# Substitutions in a minibinder against nitric oxide dioxygenase

The target is nitric oxide dioxygenase from Actinomycetes, possibly a single domain of it: MTPHQVHLVQSTFELVLPIADDAAIIFYDDLFTRAPELRSLFAEDMTEQRVKLMKTLGVAVNALADWESVAPTVAELGAKHAGHGARAEDYATVGAALLQTLATGLGETFTDEVAAAWAEYFEVVASTMLAGQRAAA

The starting design is an 80-residue minibinder: MKEIFKFFKENPEEKKKFLEFYKEFDDNLDDLENGNEEVMKKIFKDPKSLFYPFLTFLFHAFQPVQNLEDLEKLLEKKLQ

This is the structural model for those sequences.
């Protein structure tokens, strides 16, 4: 990711914070439309679940600020088989739901450039884990 | 999520590391959300920890997990 893309992800997430609960409602509605079988796993009252989801996303976005300082060290993760947790399928499903949620919540602020920055974030996480794994092999 | 469960079944030490991260993450969530630098450095000391918030996000998105106990019960059930 470029420093500009990091800035775009962080600055647009700051715009989501005032509407975080609404964003989480949109996210789960979209997710449950894609995968109706998930709905029965959750209680009818999802207030705390939505809070936890959005706080967790905030922590993930905050961790991005130090990406350049830790990128060389992340390459060592592959030697310890760190890259097997989440795969392209998991990222594709969550990424699509999250991007749709941001598009709906931010409207015209969610430009193609912003969308590309969020998509690159997901891709960098997946690619770094896979690259470390290949180097270890 | 099937691939994540398969990974933890085949790599129980990685499951243990993720659960240790999740405990610290959940215990310090408000400070982490506010960007408290001391807490951020403590929890993200290991570079692998930079990916765990996103993995945690996947669990919160796809599973009814709100705390460590929920996560432990889920993994026990799924990894049988």
């Amino acid at each position: 990711m470029t420093p500009h893309q990091v800035h775009l992800v962080q600055s647009t997430f700051e715009l989501v914070l005032p509407i975080a609960d609404d964003a989480a409602i949109i996210f789960y509605d979209d997710l449950f439309t894609r995968a109706p079988e998930l709905r029965s796993l959750f209680a009818e009252d999802m207030t705390e679940q939505r809070v936890k989801l959005m706080k967790t996303l905030g922590v993930a976005v905050n961790a991005l600020a130090d990406w350049e300082s830790v990128a060389p060290t992340v390459a060592e993760l592959g030697a310890k088989h760190a890259g097997h947790g989440a795969r392209a399928e998991d990222y594709a499903t969550v990424g699509a739901a999250l991007l749709q949620t941001l598009a709906t919540g931010l409207g015209e602020t969610f430009t193609d450039e912003v969308a590309a920055a969020w998509a690159e974030y997901f891709e960098v996480v997946a690619s770094t884990m896979l690259a470390g794994q290949r180097a270890a092999a | 999520m099937k691939e994540i469960f398969k990974f933890f079944k085949e790599n129980p030490e990685e499951k243990k590391k993720f659960l240790e991260f999740y405990k610290e993450f959940d215990d310090n969530l408000d400070d982490l959300e506010n960007g408290n630098e001391e807490v951020m450095k403590k929890i993200f000391k290991d570079p692998k920890s930079l990916f765990y918030p996103f993995l945690t996000f996947l669990f919160h998105a796809f599973q009814p997990v709100q705390n460590l106990e929920d996560l432990e019960k889920l993994l026990e059930k799924k990894l049988q």

The site is mostly helical. Binder helix 4 lies against a hydrophobic surface that includes target F27, L53, L57 and V94, and the following loop reaches target Q49. Binder helix 2 faces target K52 and K55, while helix 1 approaches target H84 to R87.

All structures and binding outcomes here are computed, and none comes from an experiment. Each round makes substitutions in the reference, the best design so far, and compares the variant with it.

## Round 1: F7V, E33R, K48V

With F7V, E33R and K48V, predicted affinity is about unchanged, so the reference stays. Binder R33 still packs against target K55, but the charge reversal removes their salt bridge. Binder V7 keeps contact with target H84, and V48 only grazes target L77. The salt bridge appears dispensable in this combination.

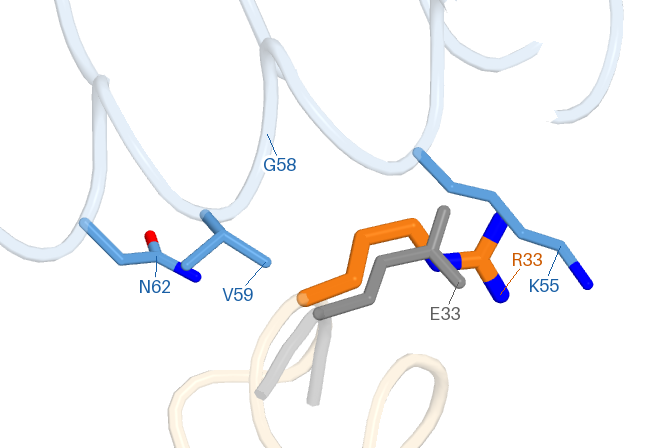
Binder E33R near target K55 and N62, with the old side chain gray, the new one orange and target residues blue. Only one of the repeated predictions is pictured each time, with dashes for its possible hydrogen bonds; a bond that most other predictions lack is treated as absent in the text.

## Round 2: Y22L, E33R

The variant with Y22L and E33R is predicted to bind far worse and cannot be placed reliably on the target. Since E33R was tolerated in round 1, suspicion falls on Y22L. Binder Y22 hardly reaches target K52, so its contacts offer no explanation; it might support the binder's own fold.

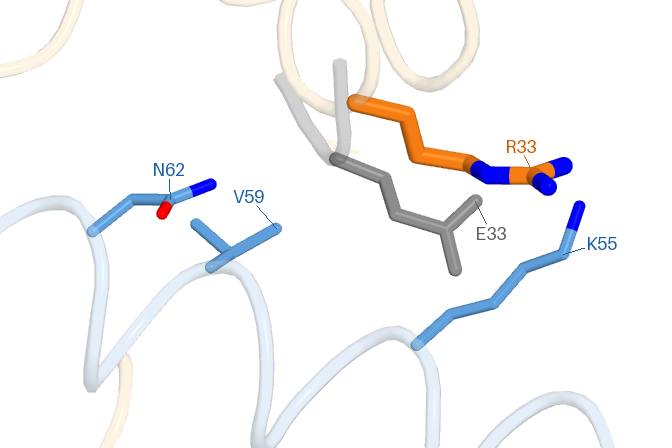
E33R near target K55, V59 and N62, with the variant laid onto the reference pose.

## Round 3: I4R, E14K, F62Y

Combining I4R, E14K and F62Y ranks far worse, leaving no dependable binding mode. In the reference, binder I4 rests on target G85 and A86, F62 sits against target L38, T93 and V94, and E14 has no consistent partner. A new charge or hydroxyl could disturb that packing, but the effects cannot be separated.

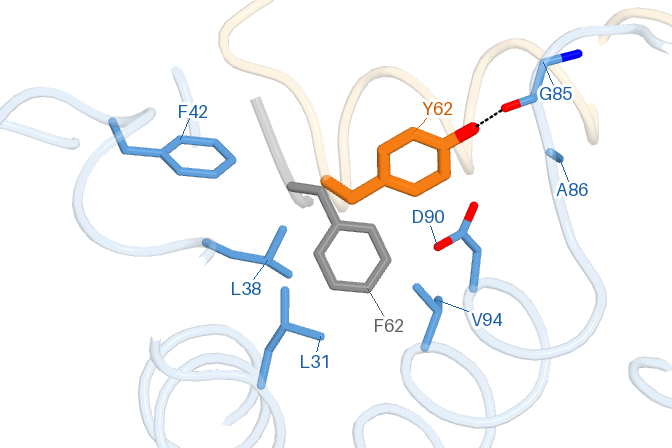
F62Y among target L31, L38, F42 and V94.

## Round 4: F7I, F25Y, F57T

Predicted affinity falls sharply with F7I, F25Y and F57T, and the complex becomes uncertain. Binder F7 had contacted target H84, and F25 target T56 and V59. Binder F57 had filled the space among target F27, L53, L57 and V94. Small, polar threonine would cover that patch poorly, making F57T a plausible but unproven cause.

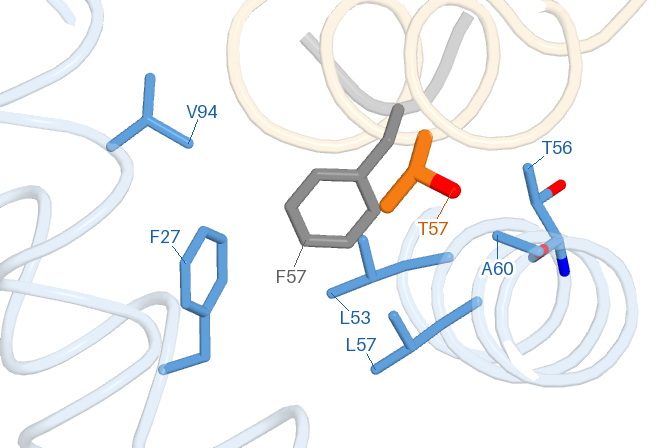
F57T facing target F27, L53, L57 and V94.

## Round 5: E14R, D26S

Together, E14R and D26S rank far worse, with no trustworthy placement. Serine cannot reproduce the salt bridge from binder D26 to target K52. Binder E14 has no lasting target contact, but making it positive accompanied a large drop in round 3 too, so either substitution could matter.

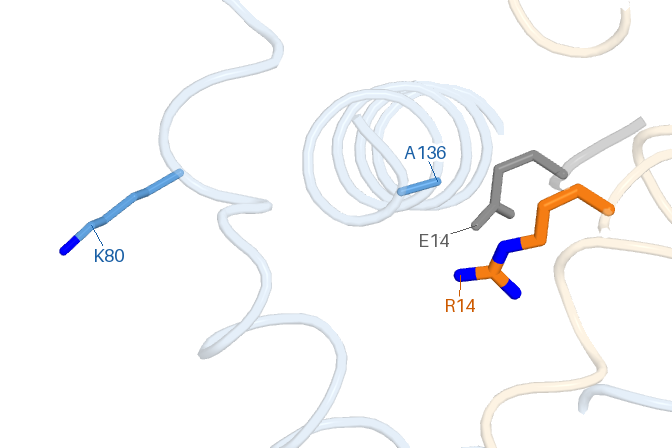
E14R with target K80 and A136.

## Round 6: F7Y, D26E, L58A

The design carrying F7Y, D26E and L58A is predicted to bind worse. Binder E26 preserves the salt bridge to target K52, while Y7 shifts from target H84 to G132 and Q133. Binder A58 loses leucine's packing against target V94 and only brushes Y91, which may leave a hydrophobic gap.

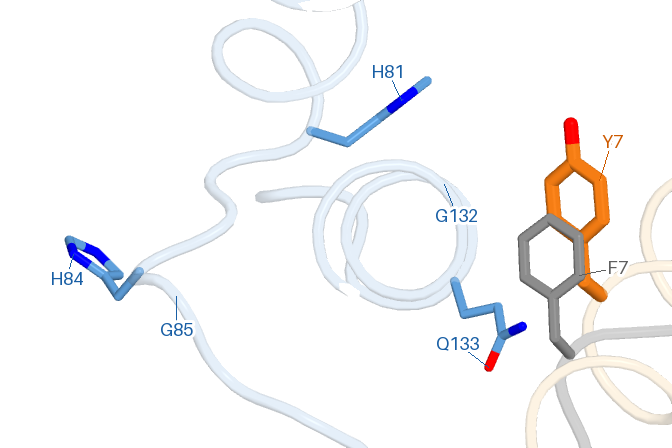
F7Y with target H84, G132 and Q133.

## Round 7: F51L, L58M

With F51L and L58M, predicted affinity rises, and this variant becomes the reference. Binder L51 gives up target V74 but keeps T128 and M129. Binder M58 contacts target D90 and Y91 as well as V94. Methionine's flexible reach may suit this space, though the gain belongs to the pair.

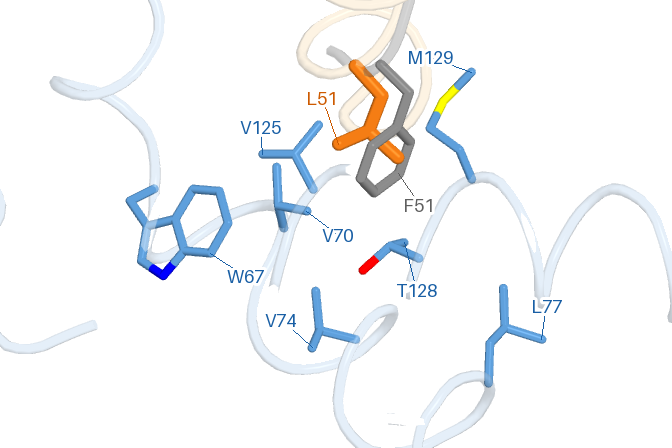
F51L near target V74, T128 and M129.

## Round 8: E3S, P53L, Q66T

Adding E3S, P53L and Q66T ranks better, and all are carried forward. Binder S3 hydrogen-bonds to the backbone of target G85 and packs against R87, while binder I4 and F7 regain contacts nearby. Binder L53 covers target V59 and A60 as proline did, and may steady helix 4 by restoring a backbone NH. Binder T66 trades a hydrogen bond to target Q49 for packing. Any of these could contribute.

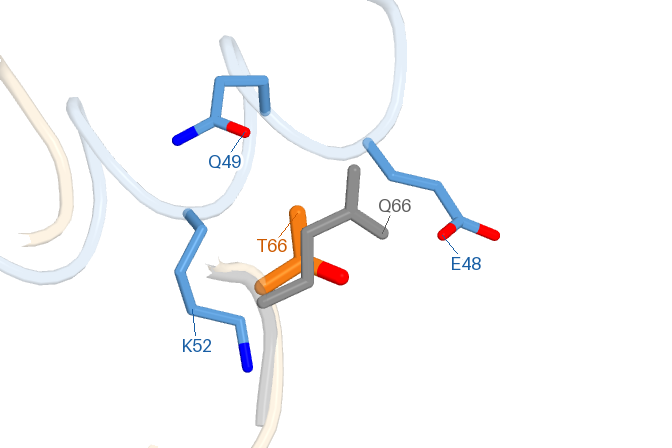
Q66T beside target E48, Q49 and K52.

## Round 9: F7L, E14L, H60M

The combination of F7L, E14L and H60M ranks level with the reference and is set aside. Binder L7 moves to target Q133 and A136, and L14 loses the hydrogen bond that E14 makes to target H84 in this reference. Binder M60 replaces a hydrogen bond to target T56 with packing and keeps its backbone bonds to target Y28 and Q49, suggesting that histidine is not essential.

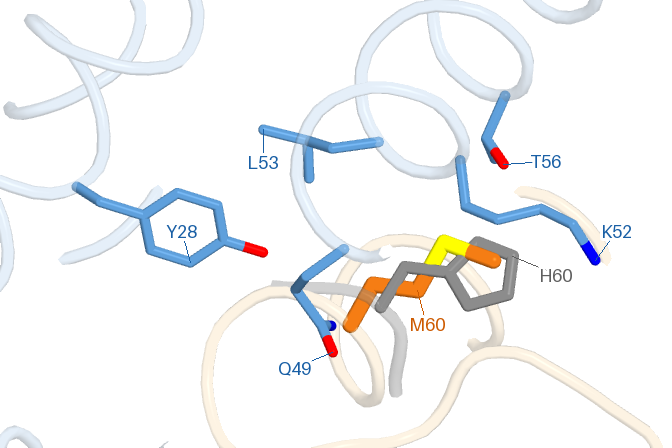
H60M among target Y28, Q49, K52, L53 and T56.

## Round 10: F7M, Y22R, L50F

With F7M, Y22R and L50F, the binder is predicted to bind far worse and finds no convincing pose. Binder L50 had nestled against target W67, V70 and V74, where a ring might crowd, and F7 against target H81, H84 and G85. Binder Y22 is also replaced again, so the cause remains open.

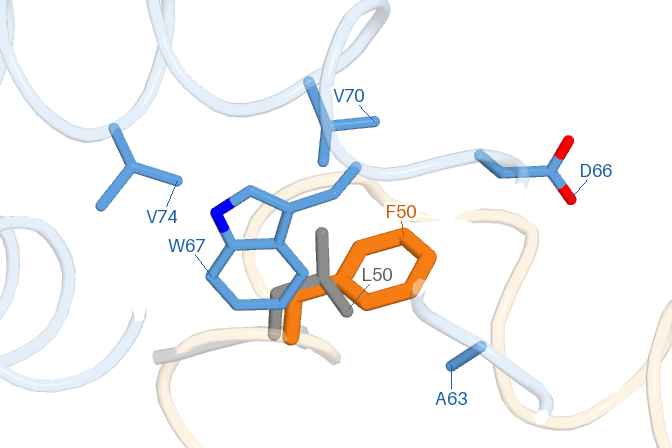
L50F near target W67, V70 and V74.

## Round 11: I4L, G35M, P64M

Predicted affinity falls steeply with I4L, G35M and P64M, and no reliable complex emerges. In the reference, binder I4 contacts target G85 and A86, G35 skims target N62, and P64 leans on target L41. Glycine permits unusual turns and proline restricts the backbone, so replacing them may reshape the binder's loops.

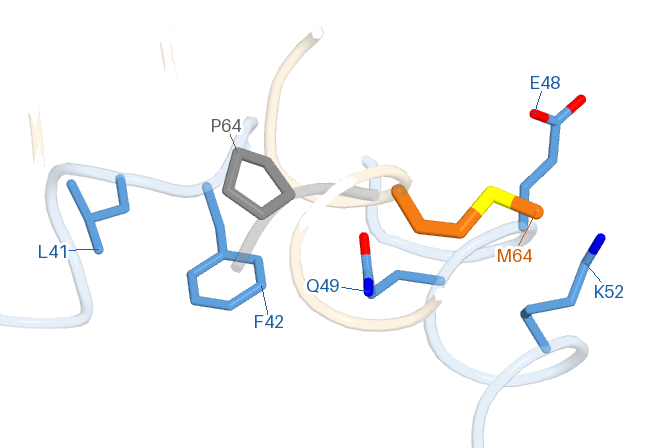
P64M near target L41 and F42, with the variant laid onto the reference pose.

## Round 12: I4L, L29F, F62H

Introducing I4L, L29F and F62H leaves predicted affinity about the same, and the reference stands. Binder L4 keeps the backbone hydrogen bond to target G85, which points toward the loop substitutions as round 11's problem. Binder F29 lies along target K52 and K55 as leucine did. Binder H62 retains target L38 and V94 but loses L31, D90 and T93, so this pocket appears to accept a smaller, more polar ring.

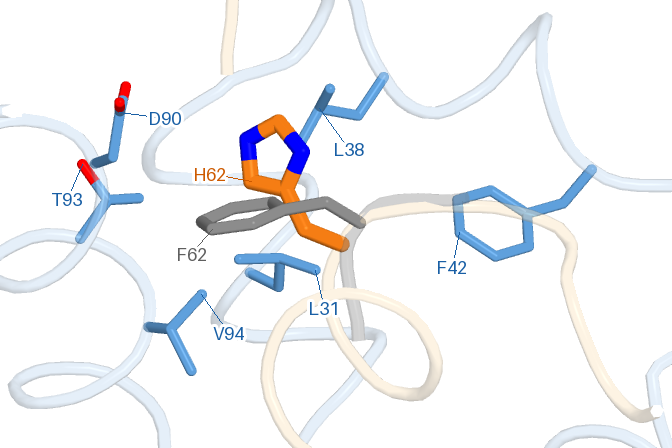
F62H among target L31, L38, T93 and V94.

## Round 13: M40F, P47L, H60L

The variant with M40F, P47L and H60L ranks about the same and is not kept. Binder F40 holds target A63 but not N62, and L47 moves from target T73 to V74 and L77. Binder L60, like methionine earlier, packs against target T56 and preserves the backbone bonds to target Y28 and Q49.

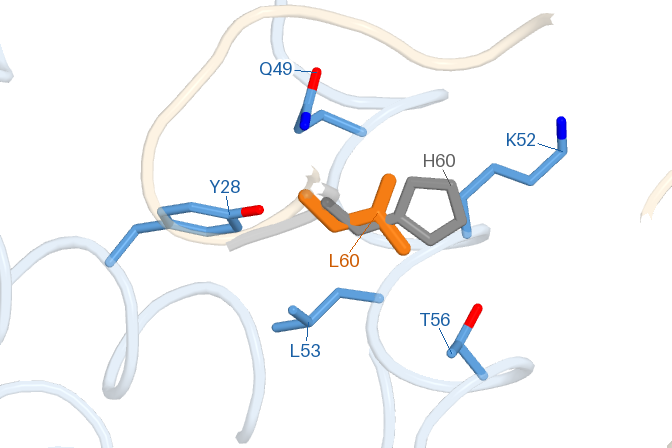
H60L among target Y28, Q49, K52, L53 and T56.

## Round 14: F25K, F54V, Q63L

Making F25K, F54V and Q63L ranks far worse, with the binder's position unresolved. Binder F25 had covered target T56 and V59, and F54 target W67, V125 and M129. A charged lysine and a short valine are probably poor replacements for those rings. Binder Q63 had bonded to target Q49 through its backbone, which leucine could in principle still do.

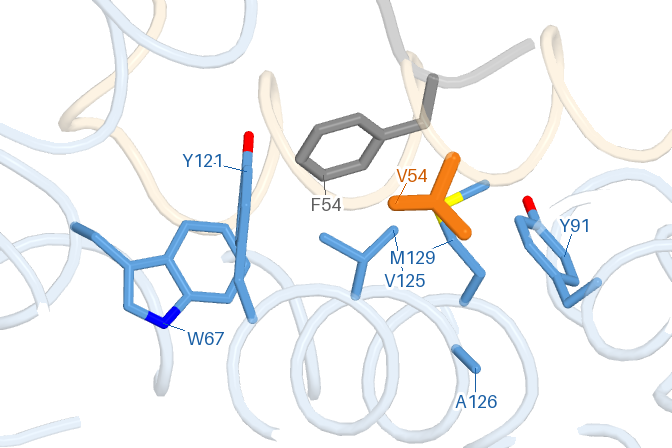
F54V near target W67, V125 and M129, with the variant laid onto the reference pose.

## Round 15: F25Y, F44M, F54L

Predicted affinity falls with F25Y, F44M and F54L. Binder Y25 keeps its packing and adds a hydrogen bond to target T56. However, binder M44 loses target V59, and L54 keeps target V125 while losing W67 and M129. Reduced hydrophobic coverage is a reasonable explanation.

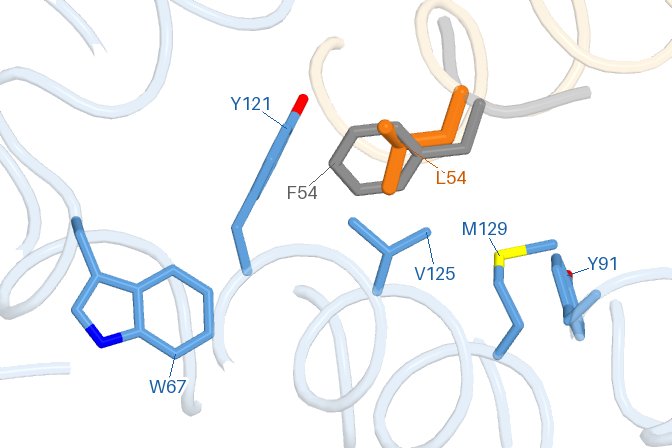
F54L near target W67, V125 and M129.

## Round 16: Y22Q, L32V, M58Y

With Y22Q, L32V and M58Y, the design is predicted to bind far worse. Binder V32 keeps target V59 but loses its backbone bond to target N62. Binder Y58 adds packing on target M129 and a hydrogen bond to the backbone of target Y91, while Q22 stays marginal to target K52. These contacts do not account for so large a drop, but every variant replacing binder Y22 has fared badly.

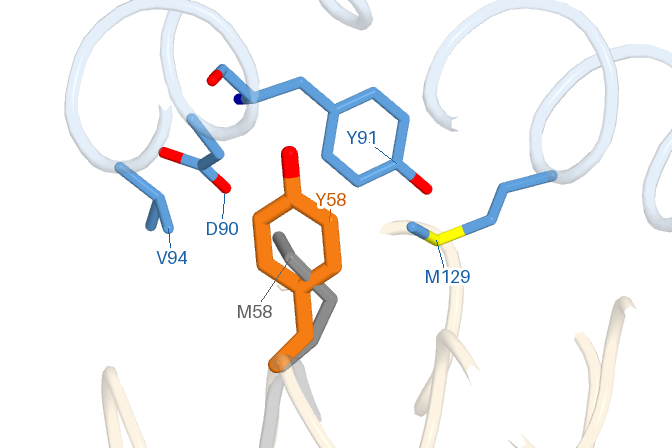
M58Y among target D90, Y91, V94 and M129.

## Round 17: I4H, F25Y

The pair I4H and F25Y makes little difference to predicted affinity, so the reference remains. Binder H4 reproduces isoleucine's contacts with target G85 and A86, and Y25 again hydrogen-bonds to target T56. This tolerance suggests that the losses in rounds 4 and 15 came from the substitutions accompanying F25Y.

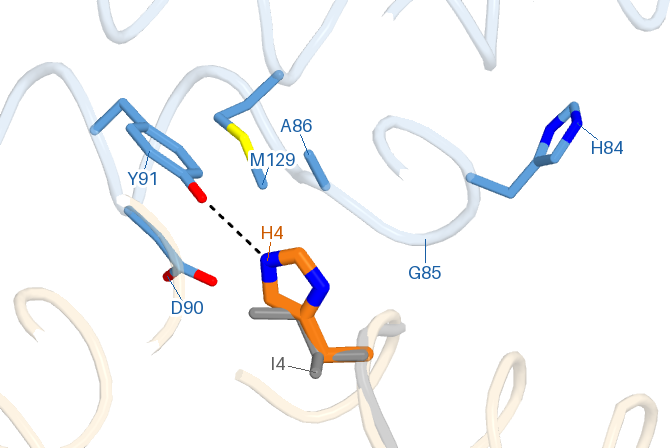
I4H beside target H84, G85 and A86.

## Round 18: S3E, M40F, Q63Y

Applying S3E, M40F and Q63Y ranks better, giving a new reference. Binder Y63 keeps the backbone bond to target Q49 and adds packing against target L41. Binder F40 covers target N62 and A63 as methionine did, while the restored E3 loses serine's bond to target G85. Since M40F also appeared in a neutral round, the new ring contact at 63 is a plausible contributor, though it is never tested alone.

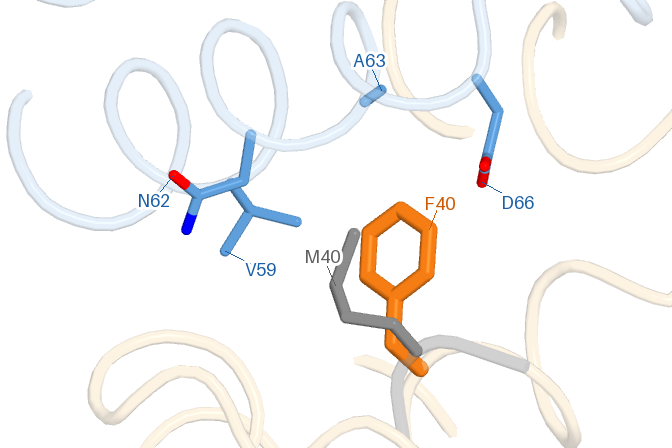
M40F near target V59, N62 and A63.

## The resulting design

The round 18 variant is the best overall: MKEIFKFFKENPEEKKKFLEFYKEFDDNLDDLENGNEEVFKKIFKDPKSLLYLFLTFMFHAFYPVTNLEDLEKLLEKKLQ

It carries M40F, F51L, P53L, L58M, Q63Y and Q66T. It is predicted to bind far better than the starting design, and its interface is modelled with confidence.

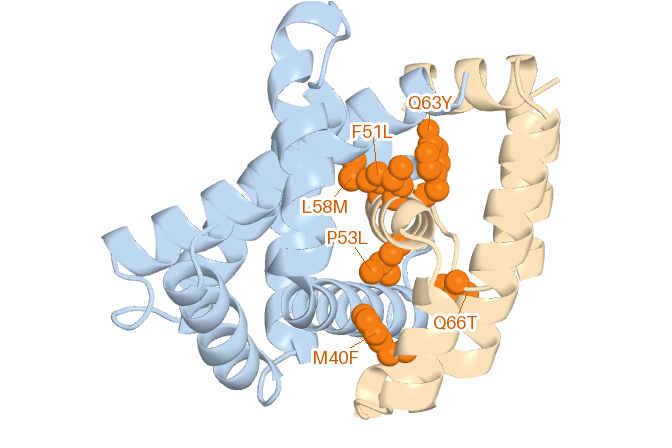
The final complex, with the target pale blue, the binder pale orange and side chains that differ from the start as orange spheres.

## What the target wants from a binder

The predictions favor broad hydrophobic coverage from binder helix 4: phenylalanine at 54 against target V125 and M129, at 57 against target L53, L57 and V94, and a ring at 62 against target L38. The best design adds leucines at binder 51 and 53 and methionine at 58, beside target Y91 and V94.

After that helix, the favored loop keeps backbone hydrogen bonds to target Q49 and K52, with binder Y63 and P64 against target L41. Binder 60 accepts histidine, methionine or leucine. On helix 2, the predictions favor an aromatic residue at 25 over target T56 and V59, and an acid at 26 facing target K52. Binder positions 4, 7 and 33 appear more forgiving.

Because substitutions came in groups, the cautions are inferences. The predictions disfavor shrinking binder 54, 57 or 58, placing a positive charge at 14 or 25, and replacing Y22, G35 or P64. An extra hydrogen bond alone does not ensure higher predicted affinity.